Mutating a minibinder against a bacterial DUF1877 family protein

The target is a bacterial DUF1877 family protein: MGNKIHVAEVYQVKHHIFDNFNGKSDVINRMLAENCPGLSWEGEDVECSERLEVPRAELGDLIAKIASDKEDFEKWAKLYDIKESADEFIAIIAKWIAFSDQRNDFVVLSWH

The starting minibinder: SEEEIKENAVETLLKEFKSPHFLLFANLFLELVEEEFKDEKIKEKAKEAIEELIKAHEKYINQ

Backbone model:
């Protein structure tokens, strides 16, 4: 009986589930893509992607951007019917950062 | 784990230590720890670590 080396194609990851932005994946994906230049996604259109990889540092930059001009965020949120305030939104992004896998420089976001 | 979440928060604060947004991140992570951590020992250790970074940052900006 011999041993054979295996190369893993897929990792099983633990997901932390957040209830925020239900039904708003296209709006959130577009906003992330516009503000996070290193964002990558699956498929043709970012808006339709169910899986994003966003550089952790760029999410931090987005938090700072929103915090620096909360009125601009609130106008955007009203336009797209986003119910969270600027303060709530940046707190949610901070959770994404803190709950992410530190082995990666990016945060994996999955819509299900 | 909560220990990994604490480590992520601390690492982020260290990277942002000289940033004008340091206190924004620190306060966001303190609130996250208060709301999300269930293990009281890890919760207190996370708060202490972040508060020590805040104190160090205050000394840095007052030089």
């Amino acid at each position: 009986m011999g041993n054979k080396i295996h190369v893993a194609e897929v990792y099983q990851v633990k997901h932390h589930i957040f209830d925020n932005f239900n039904g708003k994946s296209d709006v959130i994906n577009r906003m992330l893509a516009e503000n996070c230049p290193g964002l990558s996604w699956e498929g043709e259109d970012v808006e339709c992607s169910e899986r994003l990889e966003v550089p952790r540092a760029e999410l931090g930059d987005l938090i700072a951007k929103i915090a620096s001009d909360k009125e601009d965020f609130e106008k955007w949120a009203k336009l797209y019917d986003i119910k969270e305030s600027a303060d709530e939104f940046i707190a949610i992004i901070a959770k994404w950062i803190a709950f992410s896998d530190q082995r990666n420089d990016f945060v994996v976001l999955s819509w299900h | 784990s909560e220990e990994e979440i604490k480590e992520n928060a601390v690492e982020t604060l260290l990277k942002e230590f000289k940033s004008p947004h340091f206190l924004l991140f620190a306060n966001l992570f303190l609130e996250l720890v208060e709301e999300e951590f269930k293990d009281e020992k890890i919760k207190e250790k996370a708060k202490e670590a972040i508060e020590e970074l805040i104190k160090a940052h205050e000394k840095y900006i007052n030089q």

All structures and binding outcomes here are computed predictions, not measurements.

With the starting design as the template, meaning the best design so far, is the binder change His21→Tyr + Phe25→Ile harmful or helpful?

Result: Harmful, the prediction suggests. On the binder's second helix, His21 rests against target Ala64, and Phe25 covers target Gly60 and Ile63. The mutant has no reliable bound structure. Tyrosine may be too large and isoleucine a poor substitute for a flat ring, but their effects cannot be separated. Neither mutation is kept.

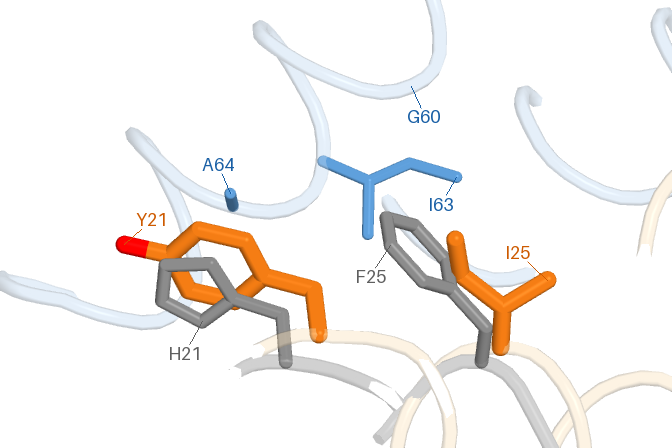
His21→Tyr + Phe25→Ile near target Gly60, Ile63 and Ala64, with old side chains gray, new ones orange and target residues blue. Each close-up shows one of several predicted models, with close polar atoms joined by dashes; the text goes by what most predictions agree on, which may be fewer bonds.

How does Glu7→Arg + Leu32→Lys alter the interaction between binder and target?

Result: The predicted interaction is greatly diminished. Glu7, on the binder's first helix, hydrogen-bonds to target Gln102, while Leu32, on the second, lies against target Lys95 and Phe99. The mutant cannot be placed with confidence. A lysine at 32 would bring positive charge beside target Lys95, a plausible penalty, though the arginine may also contribute. The template stays.

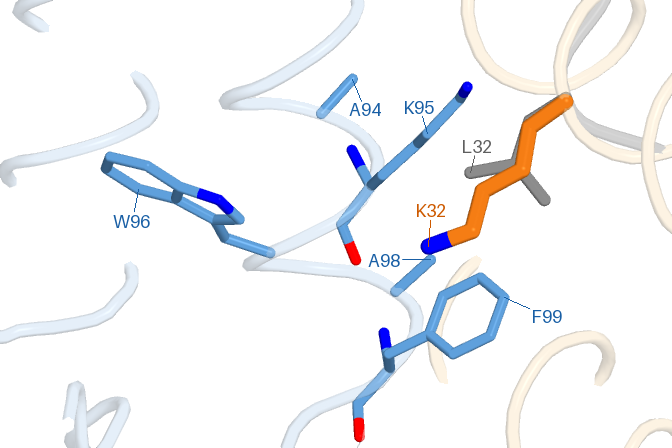
Leu32→Lys laid onto the template's pose, with target Ala94, Lys95, Trp96, Ala98 and Phe99.

Is binding better after Leu24→Val, or not?

Result: It is not; it is predicted to be far worse. Leu24 reaches from the second helix to target Ile63 and Ala67, and with valine no convincing complex emerges. Valine is also hydrophobic, but it is shorter and less comfortable in a helix, so it may fall short of the target or unsettle the binder. Leucine remains.

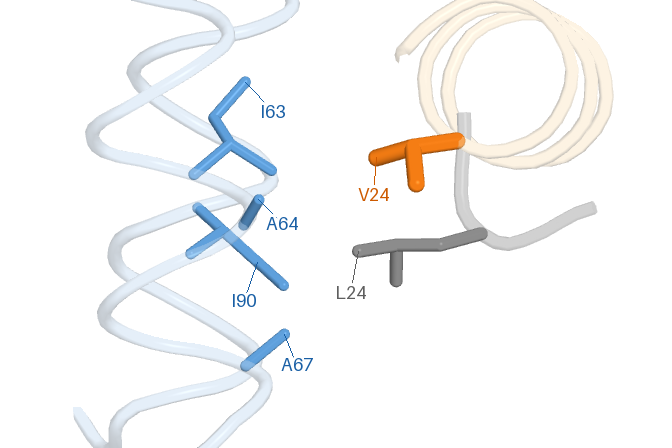
Leu24→Val with target Ile63, Ala64, Ala67 and Ile90.

What happens to binding in the Leu28→Phe + Leu32→Met mutant?

Result: Predicted binding goes down sharply. These leucines sit a turn apart on the second helix, Leu28 against target Ile90, Ala91 and Ala94, and Leu32 against target Lys95 and Phe99. The mutant's contacts are uncertain. Both replacements are nonpolar, which suggests that shape matters at one or both positions. The pair is discarded.

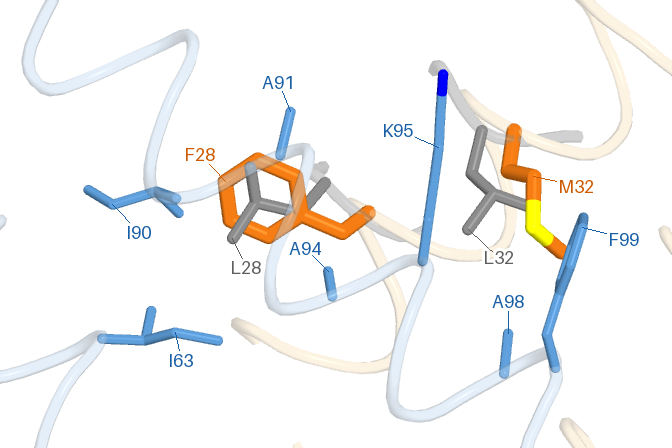
Leu28→Phe + Leu32→Met with target Ile90, Ala91, Ala94, Lys95 and Phe99.

Is Leu28→Met + Phe29→Ile expected to be affinity-enhancing or affinity-reducing?

Result: It is expected to be reducing. Binder Leu28 and Phe29 both meet target Ala94, and the ring also covers target Ala98. No dependable arrangement is found for the mutant. Flexible methionine may cost more to hold still, or isoleucine may leave the alanines partly uncovered. The template is unchanged.

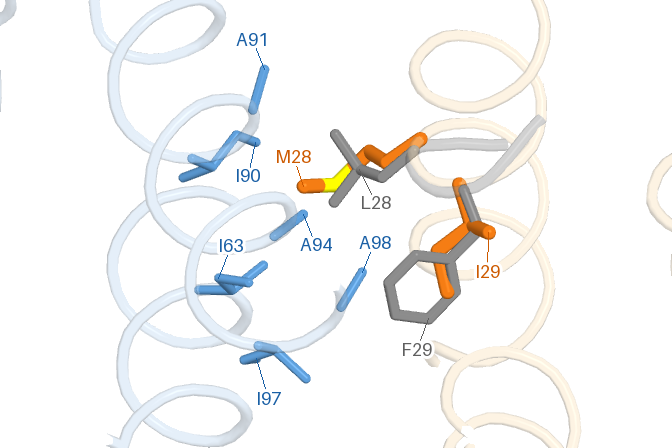
Leu28→Met + Phe29→Ile laid onto the template's pose, with target Ile90, Ala91, Ala94, Ile97 and Ala98.

Could you say whether the binder attaches to the target better after Lys15→Tyr + Glu16→Phe?

Result: Yes, it is predicted to attach far better. Neither original residue, both on the first helix, has a steady partner on the target. Now Tyr15 lies against target Ala57, and Phe16 against target Ala57 and Gly60. Such small residues leave a helix surface open to broad rings, which probably explains the gain, although neither mutation can be credited alone.

Elsewhere, binder His21 gains a hydrogen bond to target Ser68 and Glu7 settles against target Gln102, while Leu24 eases away from target Ile63. This mutant becomes the template.

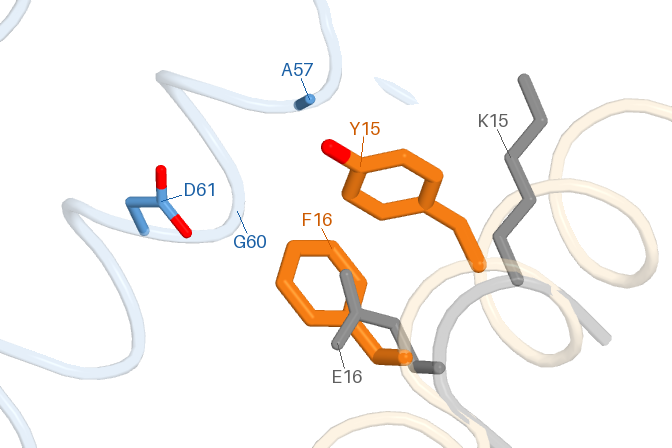
Lys15→Tyr + Glu16→Phe with target Ala57, Gly60 and Asp61.

Is Glu11→Phe + Leu24→Arg harmful or helpful?

Result: Very harmful, according to the prediction. Binder Glu11 only grazes target Arg56, and Leu24 now just brushes target Ile63 and Ala67, yet the mutant has no credible bound position. Removing a negative charge near Arg56 could hurt, as could placing a long, charged arginine by a nonpolar patch. Both mutations are dropped.

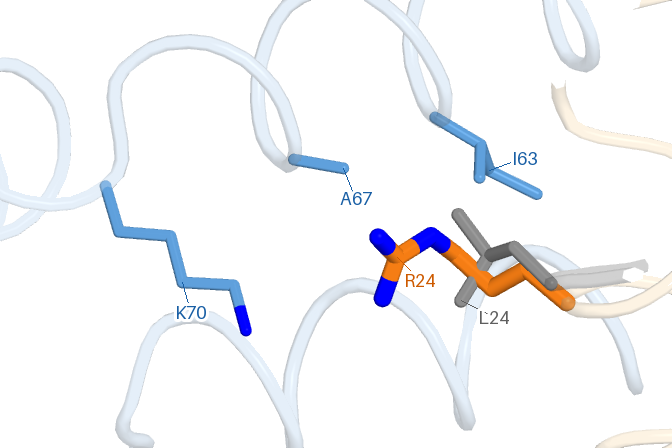
Leu24→Arg with target Ile63, Ala67 and Lys70.

How does Phe25→Trp alter the interaction?

Result: The modelled interaction is strongly diminished. Binder Phe25 lies over target Gly60 and Ile63, where glycine's lack of a side chain lets a ring come close. Where tryptophan would sit is unresolved, but its double ring may need more room than this spot offers. Phenylalanine stays.

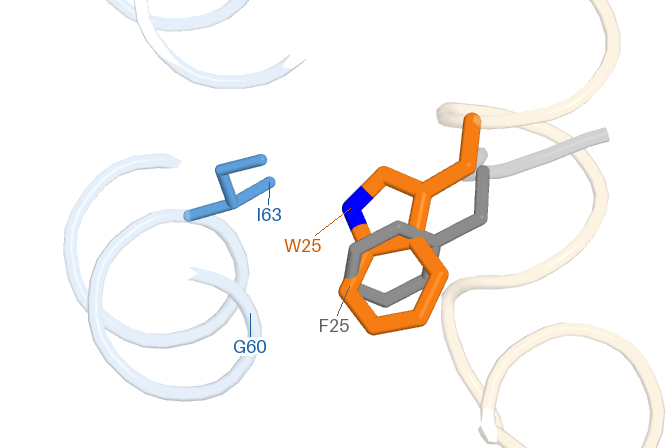
Phe25→Trp with target Gly60 and Ile63.

Is binding better after Asn8→Val + Phe25→Leu, or not?

Result: No, computed binding is much worse. Asn8, on the first helix, hydrogen-bonds to the backbone of target Ala98 and Ser100 and leans on target Ala98 and Gln102. The mutant yields no trustworthy complex. Valine's side chain cannot form those bonds, and leucine lacks the flat face that Phe25 presents to target Gly60, so either could be responsible. Neither is carried forward.

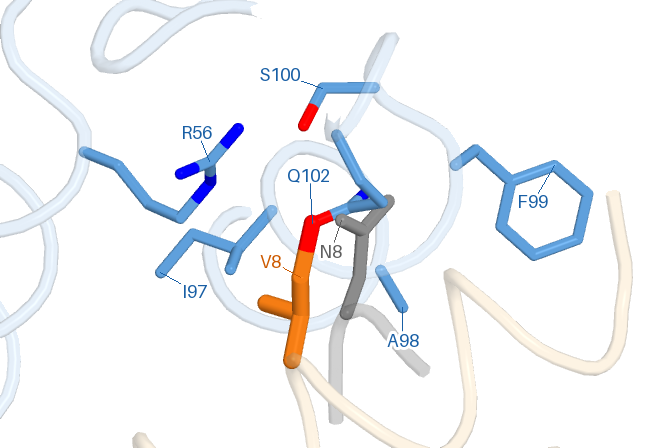
Asn8→Val with target Arg56, Ile97, Ala98, Ser100 and Gln102.

What happens to binding in the His21→Leu mutant?

Result: It is predicted to fall steeply. Binder His21 both touches target Ala64 and hydrogen-bonds to target Ser68. The mutant's placement is uncertain, but leucine can supply only nonpolar contact, suggesting that a compact ring with polar atoms suits this site. Histidine is retained.

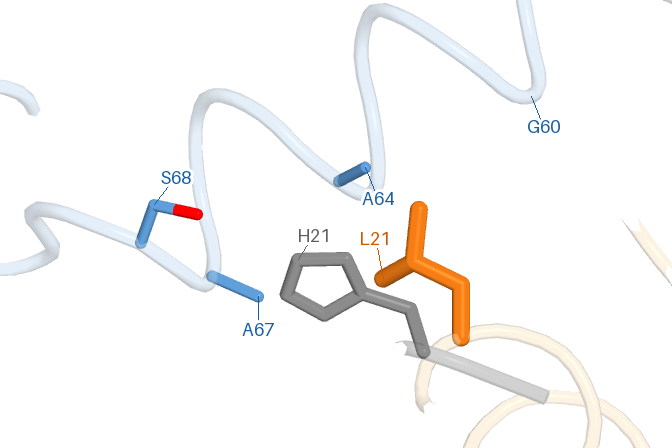
His21→Leu laid onto the template's pose, with target Gly60, Ala64, Ala67 and Ser68.

Is Glu36→Val expected to be affinity-enhancing or affinity-reducing?

Result: It is expected to be strongly reducing. Glu36, on the second helix, forms a salt bridge with target Lys95 and lies alongside target Phe99. No firm binding geometry is found with valine, which is uncharged and probably too short to take over the packing. The template keeps its glutamate.

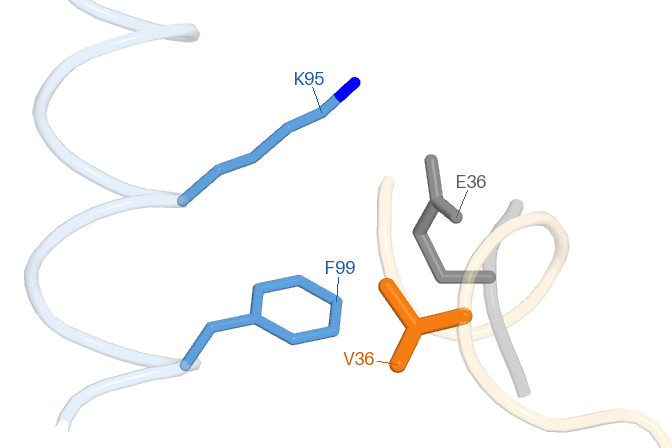
Glu36→Val laid onto the template's pose, with target Lys95 and Phe99.

Could you say whether the binder attaches better after Ile5→Phe?

Result: No, it is predicted to attach far less well. Ile5, early in the first helix, nestles against target Ala98 and Phe99, where a target helix gives way to a loop. The mutant cannot be positioned reliably, perhaps because a larger, rigid ring does not fit that corner. Isoleucine remains.

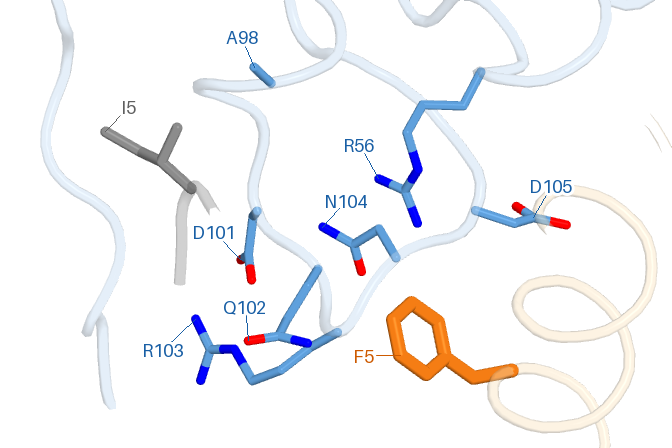
Ile5→Phe laid onto the template's pose, with target Arg56, Ala98, Asp101 and Gln102.

Is Leu32→Ile harmful or helpful?

Result: Helpful, by the prediction. Binder Leu32 touches target Lys95, Ala98 and Phe99; isoleucine keeps Lys95 and Ala98 but trades Phe99 for Ala94. Branching closer to the backbone may fit this alanine-rich surface more snugly.

The first helix adjusts too. Binder Asn8 gains a hydrogen bond to the backbone of target Ile97, and Phe16 reaches target Asp61. Less favorably, binder Glu7 loses its hold on target Gln102, and Glu4 approaches the like-charged target Asp101. Ile32 joins the template.

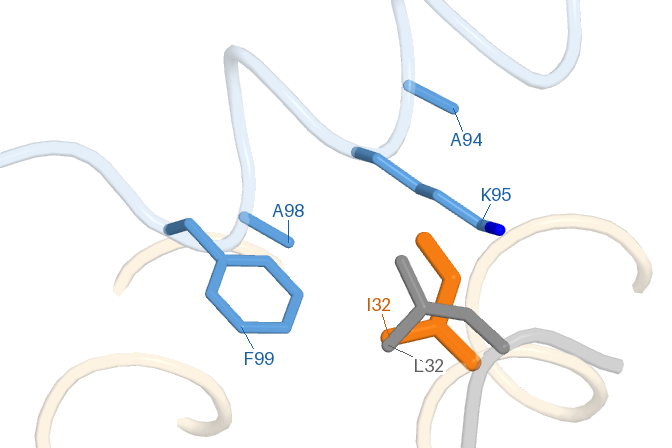
Leu32→Ile with target Ala94, Lys95, Ala98 and Phe99.

How does Phe29→Leu alter the interaction?

Result: The computed interaction is greatly diminished. From the second helix, Phe29 spans target Ala94, Ile97 and Ala98. With leucine, no well-defined complex appears. The smaller side chain probably cannot cover that stretch, a reading consistent with the earlier pair containing Phe29→Ile. The ring is kept.

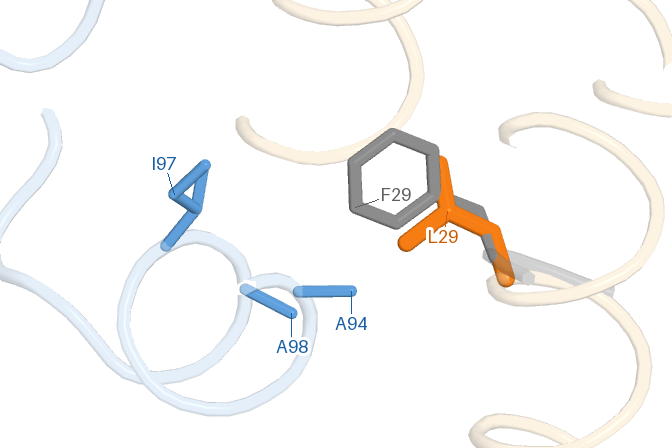
Phe29→Leu with target Ala94, Ile97 and Ala98.

Is binding better after Glu3→Ile, or not?

Result: Better, yes, as predicted. Position 3 lies at the start of the binder's first helix, and neither glutamate nor isoleucine there touches the target consistently. The contacts do not explain this gain. Ile3 is carried into the template.

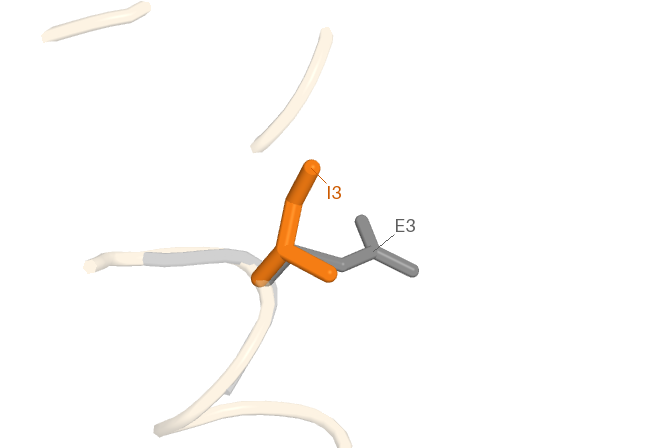
Glu3→Ile, with no target residue near enough to be drawn.

What happens to binding in the Asn8→Lys + Glu11→Asp mutant?

Result: Modelled binding goes down a great deal. In the template, Asn8 hydrogen-bonds to the backbone of target Ile97, Ala98 and Ser100, and Glu11 forms a salt bridge with target Arg56. Lys8 merely rests on target Ala98 and Phe99, while Asp11, equally charged but shorter than glutamate, finds no lasting partner.

The whole binder shifts. Its Tyr15, Phe16 and Leu24 pick up target Arg56, Ile97 and Ala64, respectively, but its Ile5 leaves target Ala98 and its Glu4 leaves target Asp101 and Gln102. The new packing apparently cannot repay the lost polar bonds, though each mutation's share is unknown. The template stands.

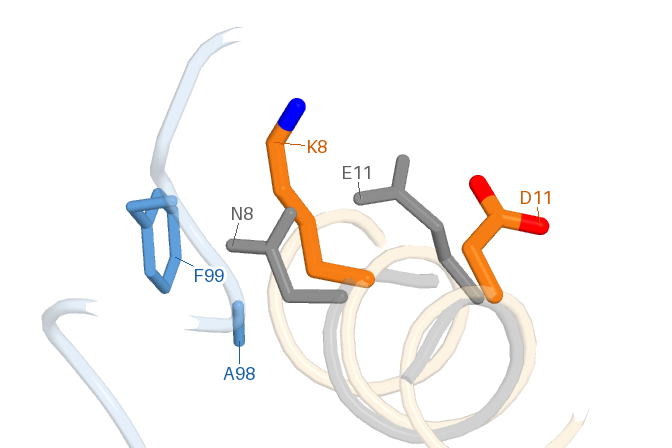
Asn8→Lys + Glu11→Asp with target Ala98 and Phe99, the template laid onto the mutant's pose.

Is Leu28→Phe + Glu36→Ser expected to be affinity-enhancing or affinity-reducing?

Result: It is expected to reduce affinity by a wide margin. Binder Phe28 meets target Ile90, Ala91 and Ala94, just as leucine does. Ser36 loses the salt bridge to target Lys95 and hardly reaches target Phe99, which binder Ile32 now touches. The lost bridge is a likely cause, given Glu36→Val, but crowding by the ring cannot be excluded. Neither mutation is adopted.

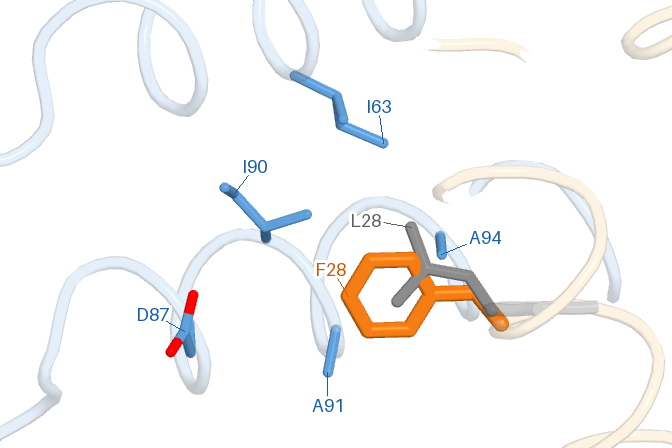
Leu28→Phe with target Ile63, Asp87, Ile90, Ala91 and Ala94.

Could you say whether the binder attaches better after Ile5→Val + Glu35→Met?

Result: No, it is expected to attach less well. Binder Val5 still meets target Ala98 and Phe99, though with a smaller side chain. On the second helix, Glu35 only skims target Lys95, and methionine makes no steady contact. Binder Ile32 gains target Phe99, and Glu4 moves away from target Asp101. Thinner packing at 5 or lost charge attraction at 35 may outweigh those changes. The template is retained.

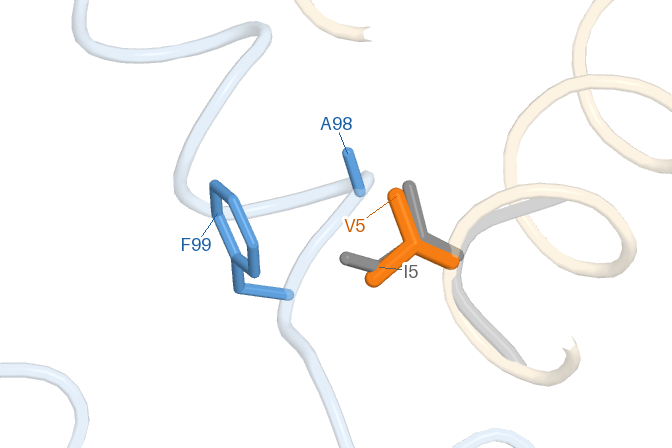
Ile5→Val with target Ala98 and Phe99.

Is Leu28→Ile harmful or helpful?

Result: It is predicted to be very harmful. Binder Leu28 sits firmly against target Ile90, Ala91 and Ala94, whereas isoleucine loses Ala91 and scarcely reaches the others. The swap that helps at 32 thus hurts one turn away, probably because this site needs bulk farther from the backbone. Leucine stays.

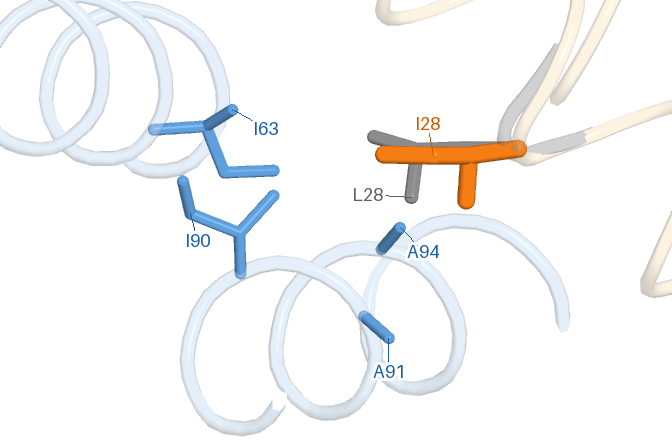
Leu28→Ile with target Ile63, Ile90, Ala91 and Ala94.

The best design overall carries Glu3→Ile + Lys15→Tyr + Glu16→Phe + Leu32→Ile and is predicted to bind far better than the start: SEIEIKENAVETLLYFFKSPHFLLFANLFLEIVEEEFKDEKIKEKAKEAIEELIKAHEKYINQ

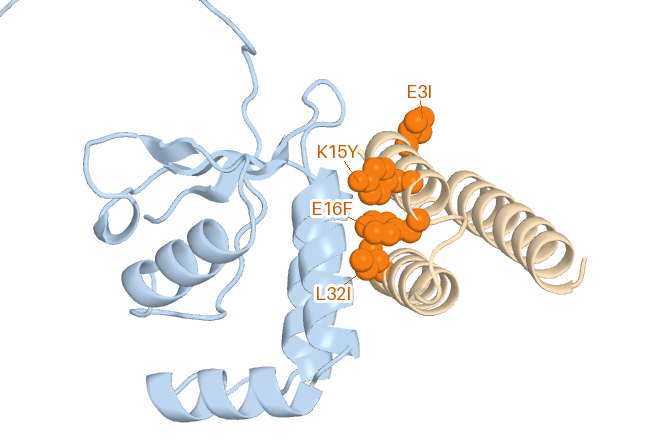
The final complex, with the target pale blue, the binder pale orange and side chains that differ from the start as orange spheres.

The predictions favor a binder that covers this target's alanine- and glycine-rich helical surface with closely fitted nonpolar side chains. Aromatic rings at binder positions 15 and 16, tested only together, suit target Ala57, Gly60 and Asp61. Phenylalanine is favored at 25, over target Gly60 and Ile63, and at 29, over target Ala94, Ile97 and Ala98. Leucine is preferred at 28 and, despite its light contact, at 24. Isoleucine is preferred at 5 and 32, and also at 3 for reasons the interface does not reveal.

They also favor keeping the polar residues around that core: binder Asn8 for the target backbone at Ile97, Ala98 and Ser100, His21 for target Ser68, and glutamates at 11 and 36 for target Arg56 and Lys95. The evidence for 8 and 11 comes only from paired mutations.

What the predictions discourage is extra bulk at 5 or 25, smaller side chains at 24 or 29, isoleucine at 28, and nonpolar replacements at 21 or 36. Positive charge at 24 or 32 is also suspect. On this surface, being hydrophobic appears insufficient unless a side chain's length and branching match the site.